Supplementary Note: Sequential mutations of a nanobody directed at the plasmid replication protein RepC

The target was the plasmid replication protein RepC from Rhizobium, possibly a single domain of it.

Target sequence: MSPGVKPSKPDKPKVEPLKAFSIGVMLKACQQLADYGPGGAVGSWRDLMSAAVVVRSMLGISPSAYQDACEVMGPENAAVAVGCILERANLINSPGVYLRDLTRRAERDQFSLGPVIMALLRNNGGRLLQVV
Starting nanobody, the first reference: QVQLVETGGGLVQAGGSLRLSCAASGSTFIILAMGWFRQAPGKEREFVATILRFGGITYYADSVKGRFTISRDNGKNMVYLQMHSLKPEDTAIYYCAASLRLRPGRTSDYDYWGQGTQVTVSS

Predicted starting complex, target first:
Amino acid sequence: MSPGVKPSKPDKPKVEPLKAFSIGVMLKACQQLADYGPGGAVGSWRDLMSAAVVVRSMLGISPSAYQDACEVMGPENAAVAVGCILERANLINSPGVYLRDLTRRAERDQFSLGPVIMALLRNNGGRLLQVV
Amino acid sequence: QVQLVETGGGLVQAGGSLRLSCAASGSTFIILAMGWFRQAPGKEREFVATILRFGGITYYADSVKGRFTISRDNGKNMVYLQMHSLKPEDTAIYYCAASLRLRPGRTSDYDYWGQGTQVTVSS
Repeated sequence: MSPGVKPSKPDKPKVEPLKAFSIGVMLKACQQLADYGPGGAVGSWRDLMSAAVVVRSMLGISPSAYQDACEVMGPENAAVAVGCILERANLINSPGVYLRDLTRRAERDQFSLGPVIMALLRNNGGRLLQVV
Repeated sequence: QVQLVETGGGLVQAGGSLRLSCAASGSTFIILAMGWFRQAPGKEREFVATILRFGGITYYADSVKGRFTISRDNGKNMVYLQMHSLKPEDTAIYYCAASLRLRPGRTSDYDYWGQGTQVTVSS
């Protein structure tokens, strides 16, 4: 698993790619996450990160797995990753293991959330596709 | 797609115990939460308890907290409601429900419903 940022982790370019997507686009991709924001809505990146902490717990993802993700890919990206896992939760056997694997791949520059977000946006009107 | 069948209802004296079972079949891998609701004569269906697919996380209505326990048998798609210290006001038809979302408490968030099983608690 991600080394938990042995304090000398030198590279954080993974934090910046998500700034190309607006909060509205993120919520269109991660539709279920909004229900867990303050007051039942998400209107800001802070709200999205708050919602992700709640959802992380409901998915059984350990605090350490989430902290590692935040350190490797940044808190905004980690929150979006949790939202993506939530959208695909019926296809994922162990969300904690899944997040740790995403974190490991992100450390090696072998993972980007962009393609995942685009795939979710393509499916945004078709919740029927979640059955497959 | 998903079928739910409840068993275990019946007549029991106040203070007694009863265990309800719910068997899920079909495309059960899509289920993210399973729960129990109940409906007494002349009242709206109300939330009783739910268990999320991950982490063993459970939620209970205040009226049953401490007396009822929801649990799940991993790998068999069985959900149980163990009821202790039963009261006449617990008399209702109990419904098993399954949700495709991680939303524990609202009837409208549940996509699949069983036929219900009658629980009658005599004073």

All structures and all changes in binding described here were computed, not measured at the bench. Residues are numbered sequentially along each chain as shown.

1. The first mutant carried two mutations, Leu52Lys in CDR2 and Arg103Lys in CDR3. In the reference, Leu52 packed against target Met58, while Arg103 lay against target Asp35 and formed a salt bridge with it. Computed binding went down, and the reference was kept. The model gave no reliable placement for either lysine, so the new contacts cannot be read. Placing a charged side chain at position 52, beside the nonpolar Met58, may have been part of the problem, but the two mutations were not separated.

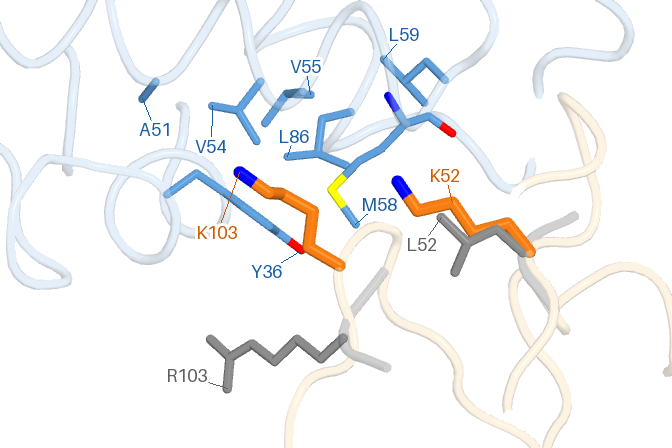
Close-up of Leu52Lys and Arg103Lys laid onto the earlier design's pose, with the old side chains in gray, the new ones in orange and target residues, including Tyr36, Met58, Leu59 and Leu86, in blue. Each close-up shows one of several predicted models, with close polar atoms joined by dashes; the text counts only contacts that most of the models share.

2. Arg53Lys in CDR2 was combined with Leu102Phe in CDR3. Arg53 came only marginally close to target Asn90 and Ile92. Leu102 was more engaged: its side chain sat among target Met58, Leu59 and Leu86, and its backbone hydrogen-bonded to Tyr36. The double mutant underperformed the reference in silico and was not carried forward. Neither new residue could be placed with confidence. Phenylalanine is nonpolar like leucine but bulkier, and may have fitted poorly among those three side chains; the contribution of Arg53Lys remained unresolved.

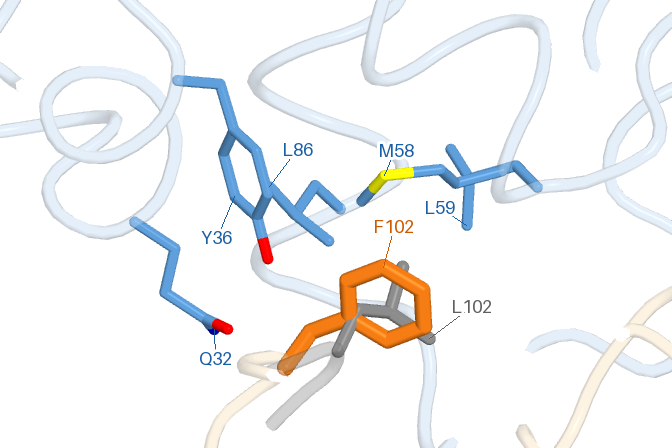
Close-up of Leu102Phe, with target residues Gln32, Tyr36, Met58, Leu59 and Leu86 drawn.

3. Two aromatic residues were enlarged together, Phe29Trp in CDR1 and Phe54Trp in CDR2. Phe29 made slight contact with target Asn90, whereas Phe54 was packed against target Leu59, Ala89 and Pro95. Predicted binding was essentially unchanged, and the reference stayed in place. Trp29 remained at the margin near Asn90. Trp54 kept all three of Phe54's packing partners, and its side chain added a hydrogen bond to the backbone of target Asn93. The preserved aromatic packing probably explains why the pair was tolerated, although the extra hydrogen bond brought no visible gain.

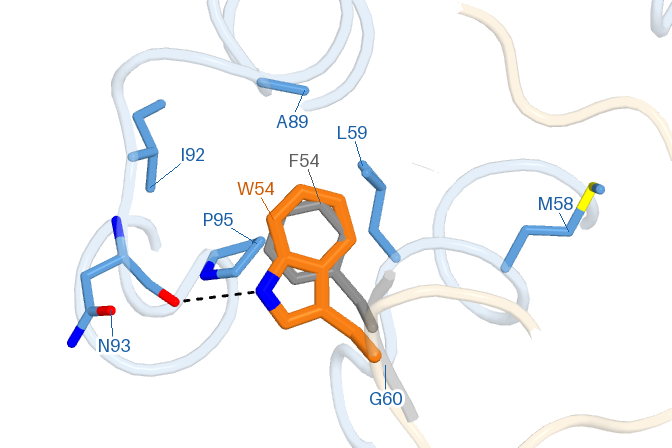
Close-up of Phe54Trp, with target residues Met58, Leu59, Gly60, Ala89, Ile92, Asn93 and Pro95 drawn.

4. Ile30Val in CDR1 was paired with Gly55Ala in CDR2. Both original residues were peripheral, Ile30 lying near target Asn90 and Gly55 near target Gly60. The mutant outperformed the reference in silico, and both mutations were carried forward. Val30 now packed on Asn90 and shared a backbone-to-backbone hydrogen bond with it, while Ala55 packed on target Met58. Nearby, the unaltered Phe29 settled against Asn90 and Leu91. The added methyl group at position 55 may have supplied useful nonpolar contact, but this mutant alone could not show which mutation mattered.

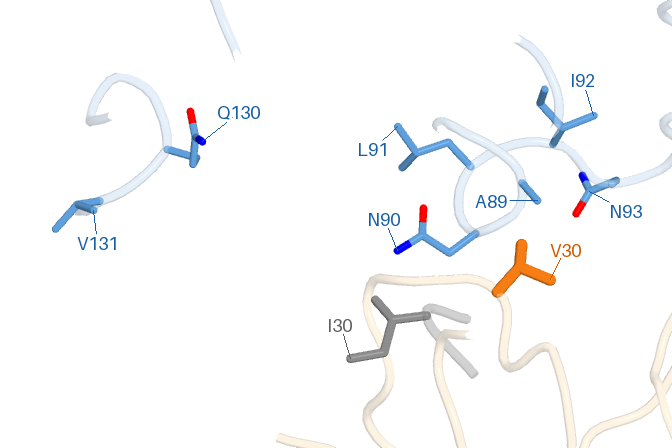
Close-up of Ile30Val, with target residues Ala89, Asn90, Leu91, Ile92, Asn93, Gln130 and Val131 drawn.

5. Phe54Trp was tried again, this time with Ala55Ile beside it in CDR2. In the new reference, Phe54 packed on target Leu59 and Pro95, and Ala55 on target Met58. The pair was predicted to be severely damaging, and the reference was retained. No trustworthy pose was obtained for either residue. Because Trp54 had been tolerated alongside Trp29 in an earlier background, the bulk of isoleucine at position 55 is a plausible cause, though the mutations were never tested apart here.

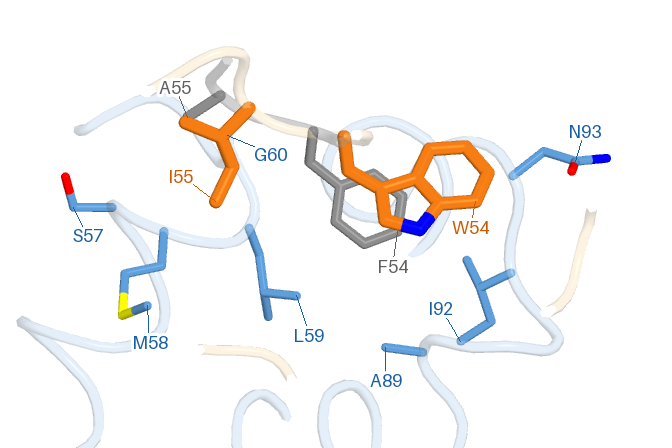
Close-up of Phe54Trp and Ala55Ile laid onto the earlier design's pose, with target residues Ser57, Met58, Leu59, Gly60, Ala89, Ile92 and Asn93 drawn.

6. Arg103Lys in CDR3 was now made alone. Arg103 held a salt bridge with target Asp35. The mutation was predicted to be advantageous, and Lys103 entered the reference. In the model, Lys103 no longer formed the salt bridge and made only a glancing approach to target Tyr36. The contacts therefore do not account for the gain; they show only that the arginine salt bridge was not required for better predicted binding.

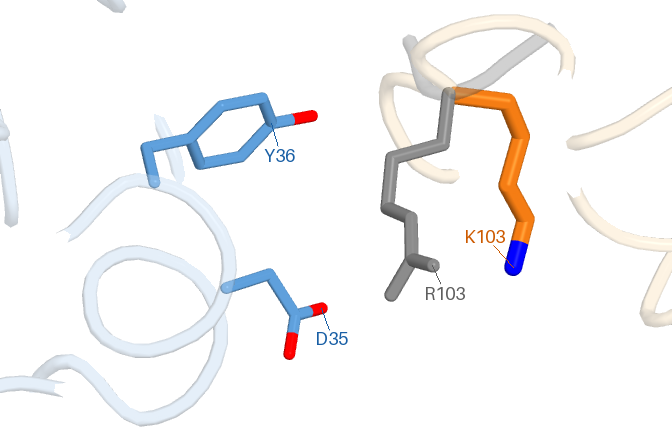
Close-up of Arg103Lys, with target residues Asp35 and Tyr36 drawn.

7. Tyrosine replaced leucine at two positions, Leu52Tyr in CDR2 and Leu102Tyr in CDR3. Leu52 then had only a light touch on target Met58, while Leu102 was packed among target Met58, Leu59 and Leu86. Computed binding fell sharply, and the reference did not change. Neither tyrosine had a dependable position in the model. A larger side chain bearing a polar hydroxyl may suit the nonpolar surroundings of Leu102 badly, but the double mutant cannot assign the loss to one position.

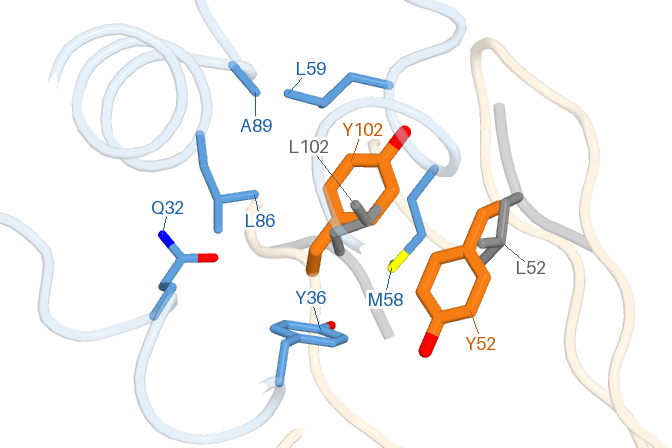
Close-up of Leu52Tyr and Leu102Tyr, with target residues Gln32, Tyr36, Met58, Leu59, Leu86 and Ala89 drawn.

8. Phe54Tyr in CDR2 added a single hydroxyl group to a ring that packed on target Leu59 and Pro95. Predicted binding was greatly reduced, and Phe54 was kept. The modelled contacts looked favorable nonetheless: Tyr54 still packed on both residues, and its side chain gained a hydrogen bond to the backbone of target Ile92. Nothing in these contacts explains the size of the loss, a reminder that an additional hydrogen bond need not improve a predicted interface.

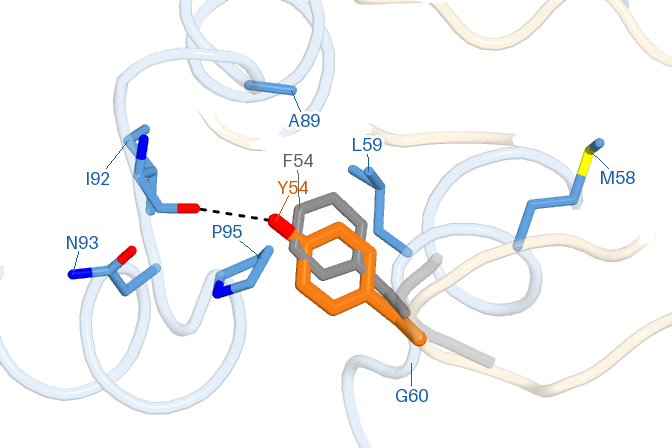
Close-up of Phe54Tyr, with target residues Met58, Leu59, Gly60, Ala89, Ile92, Asn93 and Pro95 drawn.

9. Val30Ile restored the original CDR1 residue within the altered background. Val30 packed on target Asn90 and shared a backbone-to-backbone hydrogen bond with it. Computed binding went up, so Ile30 returned to the reference, now alongside Ala55 and Lys103. The backbone hydrogen bond was kept, and Ile30 packed on target Ile92 and Asn93 as well as Asn90. In CDR3, Pro104 also came to rest on target Tyr36. The larger nonpolar side chain probably helped by covering more of the target.

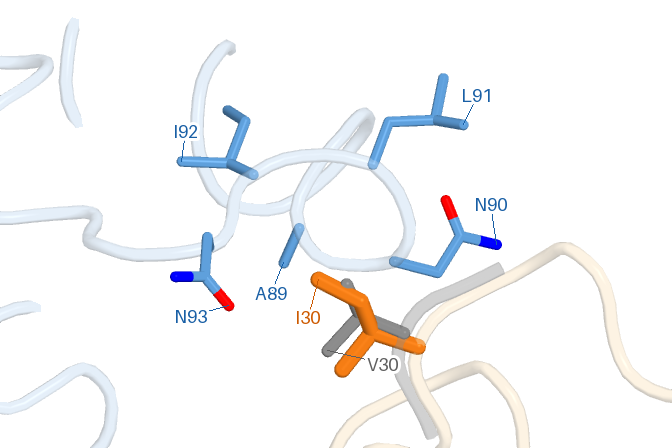
Close-up of Val30Ile, with target residues Ala89, Asn90, Leu91, Ile92 and Asn93 drawn.

10. Leu102Val shortened the CDR3 side chain that packed on target Met58, Leu59 and Leu86. The backbone of Leu102 also hydrogen-bonded to target Tyr36. In silico, the mutant underperformed by a wide margin, and Leu102 was retained. Val102 kept the backbone hydrogen bond and the packing on Met58 and Leu86 but lost Leu59; Pro104 also left Tyr36. The smaller side chain probably filled the nonpolar site less completely.

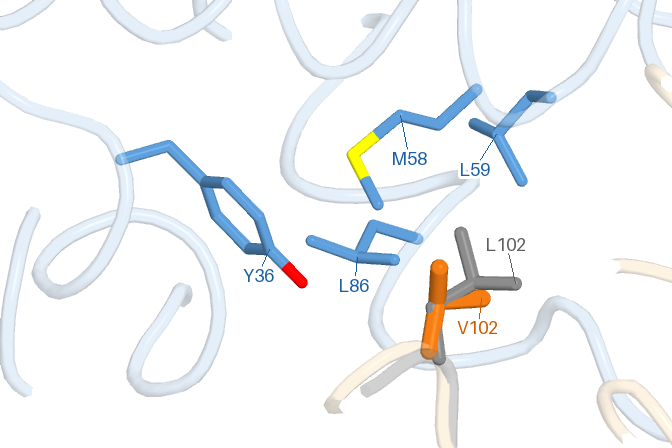
Close-up of Leu102Val, with target residues Tyr36, Met58, Leu59 and Leu86 drawn.

11. Ile30Val was combined with Pro104Val in CDR3. Ile30 packed on target Asn90, Ile92 and Asn93 and had its backbone bond to Asn90; Pro104 packed on target Tyr36. The pair left predicted binding about level with the reference, which was not replaced. Val30 kept the backbone bond but lost Ile92, while Val104 had no lasting contact. Lys103 meanwhile formed a salt bridge with target Asp35, which may have offset some of the lost packing. The separate effects remained unknown.

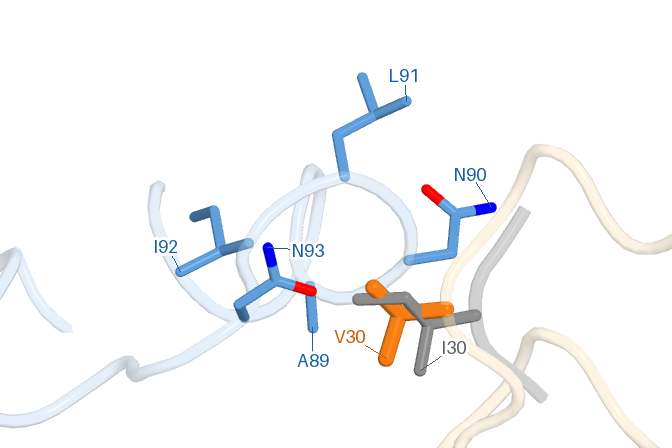
Close-up of Ile30Val, with target residues Ala89, Asn90, Leu91, Ile92 and Asn93 drawn.

12. Ile30Thr tested a smaller, more polar residue at the same CDR1 position, where Ile30 packed on target Asn90, Ile92 and Asn93 and was joined to Asn90 through the backbone. It was predicted to be strongly damaging, and Ile30 stayed. Thr30 lost the backbone bond and merely skirted Asn90. Leu100 and Pro104 in CDR3 also lost their packing on Asn90 and Tyr36, respectively. Threonine's hydroxyl and reduced nonpolar surface likely suited this site poorly.

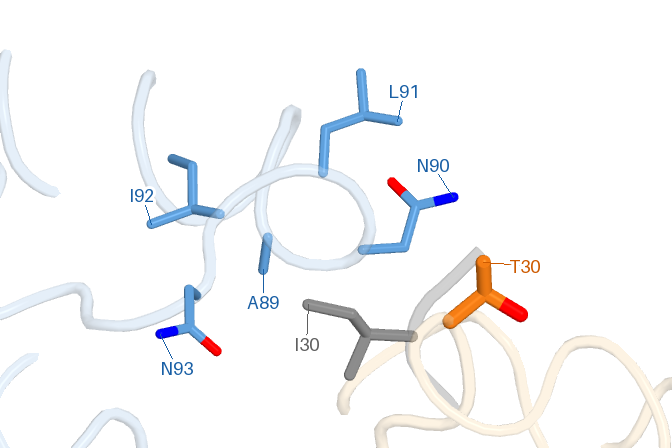
Close-up of Ile30Thr, with target residues Ala89, Asn90, Leu91, Ile92 and Asn93 drawn.

13. Leu100Ile exchanged one nonpolar CDR3 side chain for another of equal size but different branching. Leu100 packed on target Asn90. Predicted binding dropped by a large amount, and leucine was kept. Ile100 barely reached Asn90, and Ile30 lost both its backbone bond to Asn90 and its packing on Ile92. Side-chain shape, rather than polarity or size, is the likely issue.

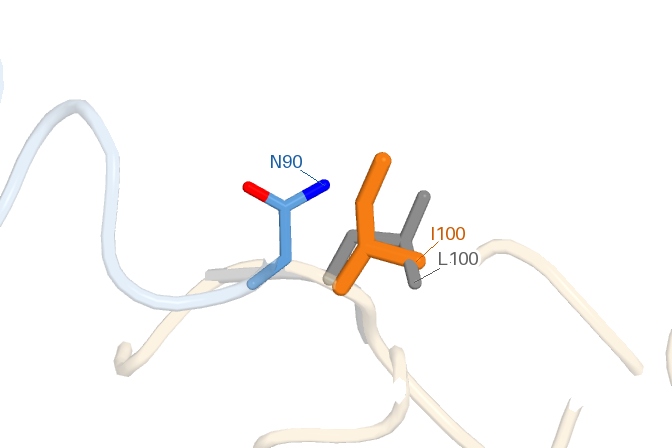
Close-up of Leu100Ile, with target residue Asn90 drawn.

14. Ala55Gln placed a long, polar side chain in CDR2 where Ala55 had packed on target Met58 and formed a backbone-to-backbone hydrogen bond with it. The mutant performed far worse than the reference in silico, and Ala55 remained. Gln55 packed on target Gly60 instead, and both interactions with Met58 were gone. Glutamine's greater size and polarity probably made it a poor match for the space alanine had occupied.

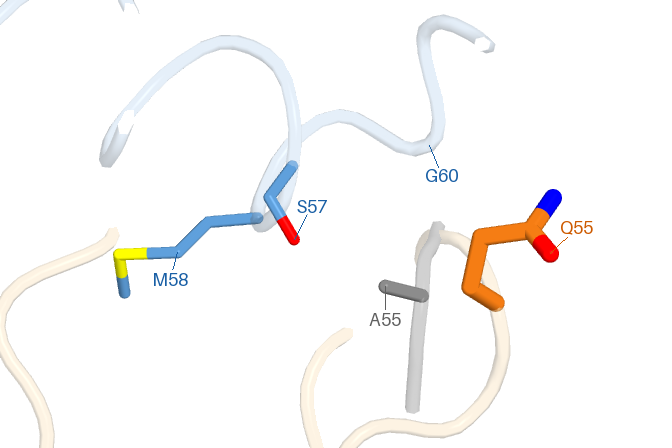
Close-up of Ala55Gln, with target residues Ser57, Met58 and Gly60 drawn.

15. Arg101Gly removed a long CDR3 side chain that packed on target Gln32. Computed binding declined, and Arg101 was kept. Gly101 was left with a faint contact to Gln32, and Pro104 no longer packed on Tyr36. New backbone hydrogen bonds from Ile30 and Leu100 to target Asn90 did not rescue the prediction. Loss of the side chain that had covered Gln32 is the simplest explanation.

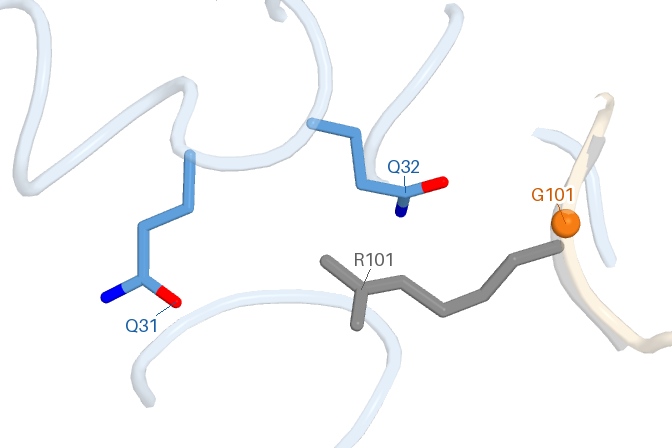
Close-up of Arg101Gly, with target residues Gln31 and Gln32 drawn.

16. Arg53Lys in CDR2 was examined alone. Arg53 had only a slight contact with target Met58. Even so, the mutation was predicted to be highly damaging, and Arg53 was retained. Lys53 had no stable contact with the target, while Ile30 lost its backbone bond to Asn90 and Leu100 its packing there. Since positive charge was conserved and the original contact was so small, the direct contacts do not explain the result.

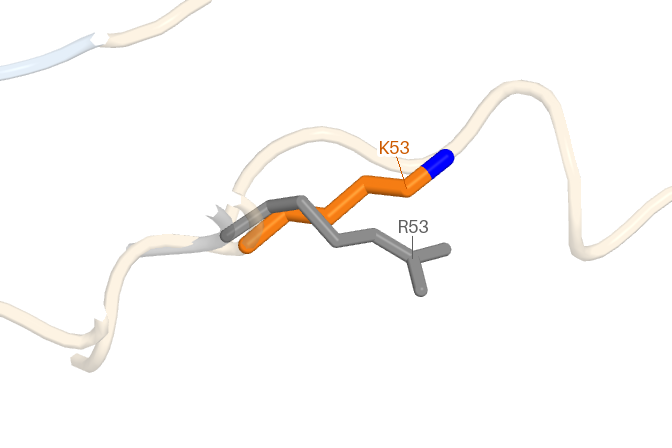
Close-up of Arg53Lys, with no target residue close enough to be drawn.

17. Leu32Asn put a polar amide in CDR1 where Leu32 had packed on target Ala89 and Asn90. Predicted binding was markedly reduced, and the reference kept Leu32. The model yielded no dependable position for Asn32. Loss of nonpolar surface beside Ala89 is a reasonable inference for the decline.

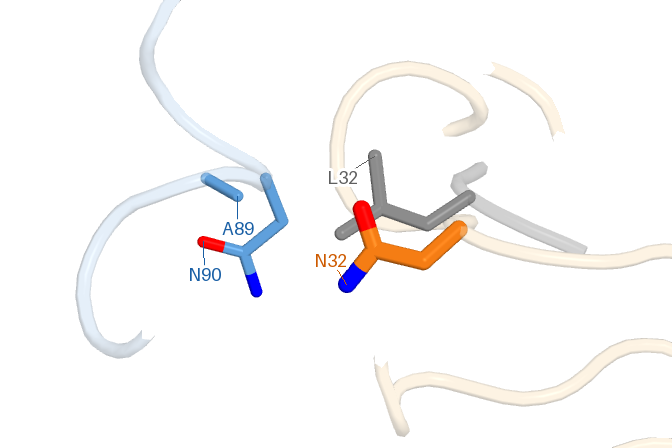
Close-up of Leu32Asn laid onto the earlier design's pose, with target residues Ala89 and Asn90 drawn.

The best design overall was the reference established by Val30Ile. It differed from the starting nanobody by Gly55Ala and Arg103Lys, and its predicted binding was far better.

Final sequence: QVQLVETGGGLVQAGGSLRLSCAASGSTFIILAMGWFRQAPGKEREFVATILRFAGITYYADSVKGRFTISRDNGKNMVYLQMHSLKPEDTAIYYCAASLRLKPGRTSDYDYWGQGTQVTVSS

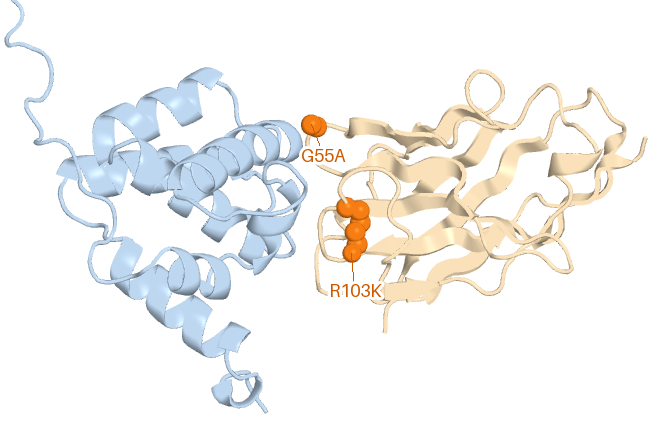
The whole final complex, with the target in pale blue, the nanobody in pale orange and the side chains that differ from the start as orange spheres.

Taken together, the predictions favored a largely nonpolar binder surface on this face of RepC. Leucine was preferred at position 102, against target Met58, Leu59 and Leu86: valine alone was far worse, and phenylalanine and tyrosine failed in pairs. Leucine was also preferred at positions 32 and 100, near target Asn90. Isoleucine suited position 30, where threonine was strongly disfavored and valine gave less coverage. Phenylalanine was the safest choice at position 54, against Leu59 and Pro95; tyrosine was damaging, while tryptophan was tolerated in one pair and failed in another. Position 55, beside Met58, called for a small residue: alanine accompanied an improvement, glutamine was damaging, and isoleucine was suspect but untested alone.

Among the charged positions, arginine was favored at 101, where it covered target Gln32, and at 53, for reasons the contacts left unclear. Lysine was favored at 103 when tested alone, even without a steady salt bridge to Asp35. Evidence on Leu52 and Pro104 came only from pairs and remains uncertain. For this target, the predictions advise against polar substitutions at the nonpolar contact positions, against bulk at position 55, and against assuming that a conservative exchange or an added hydrogen bond will be harmless or helpful.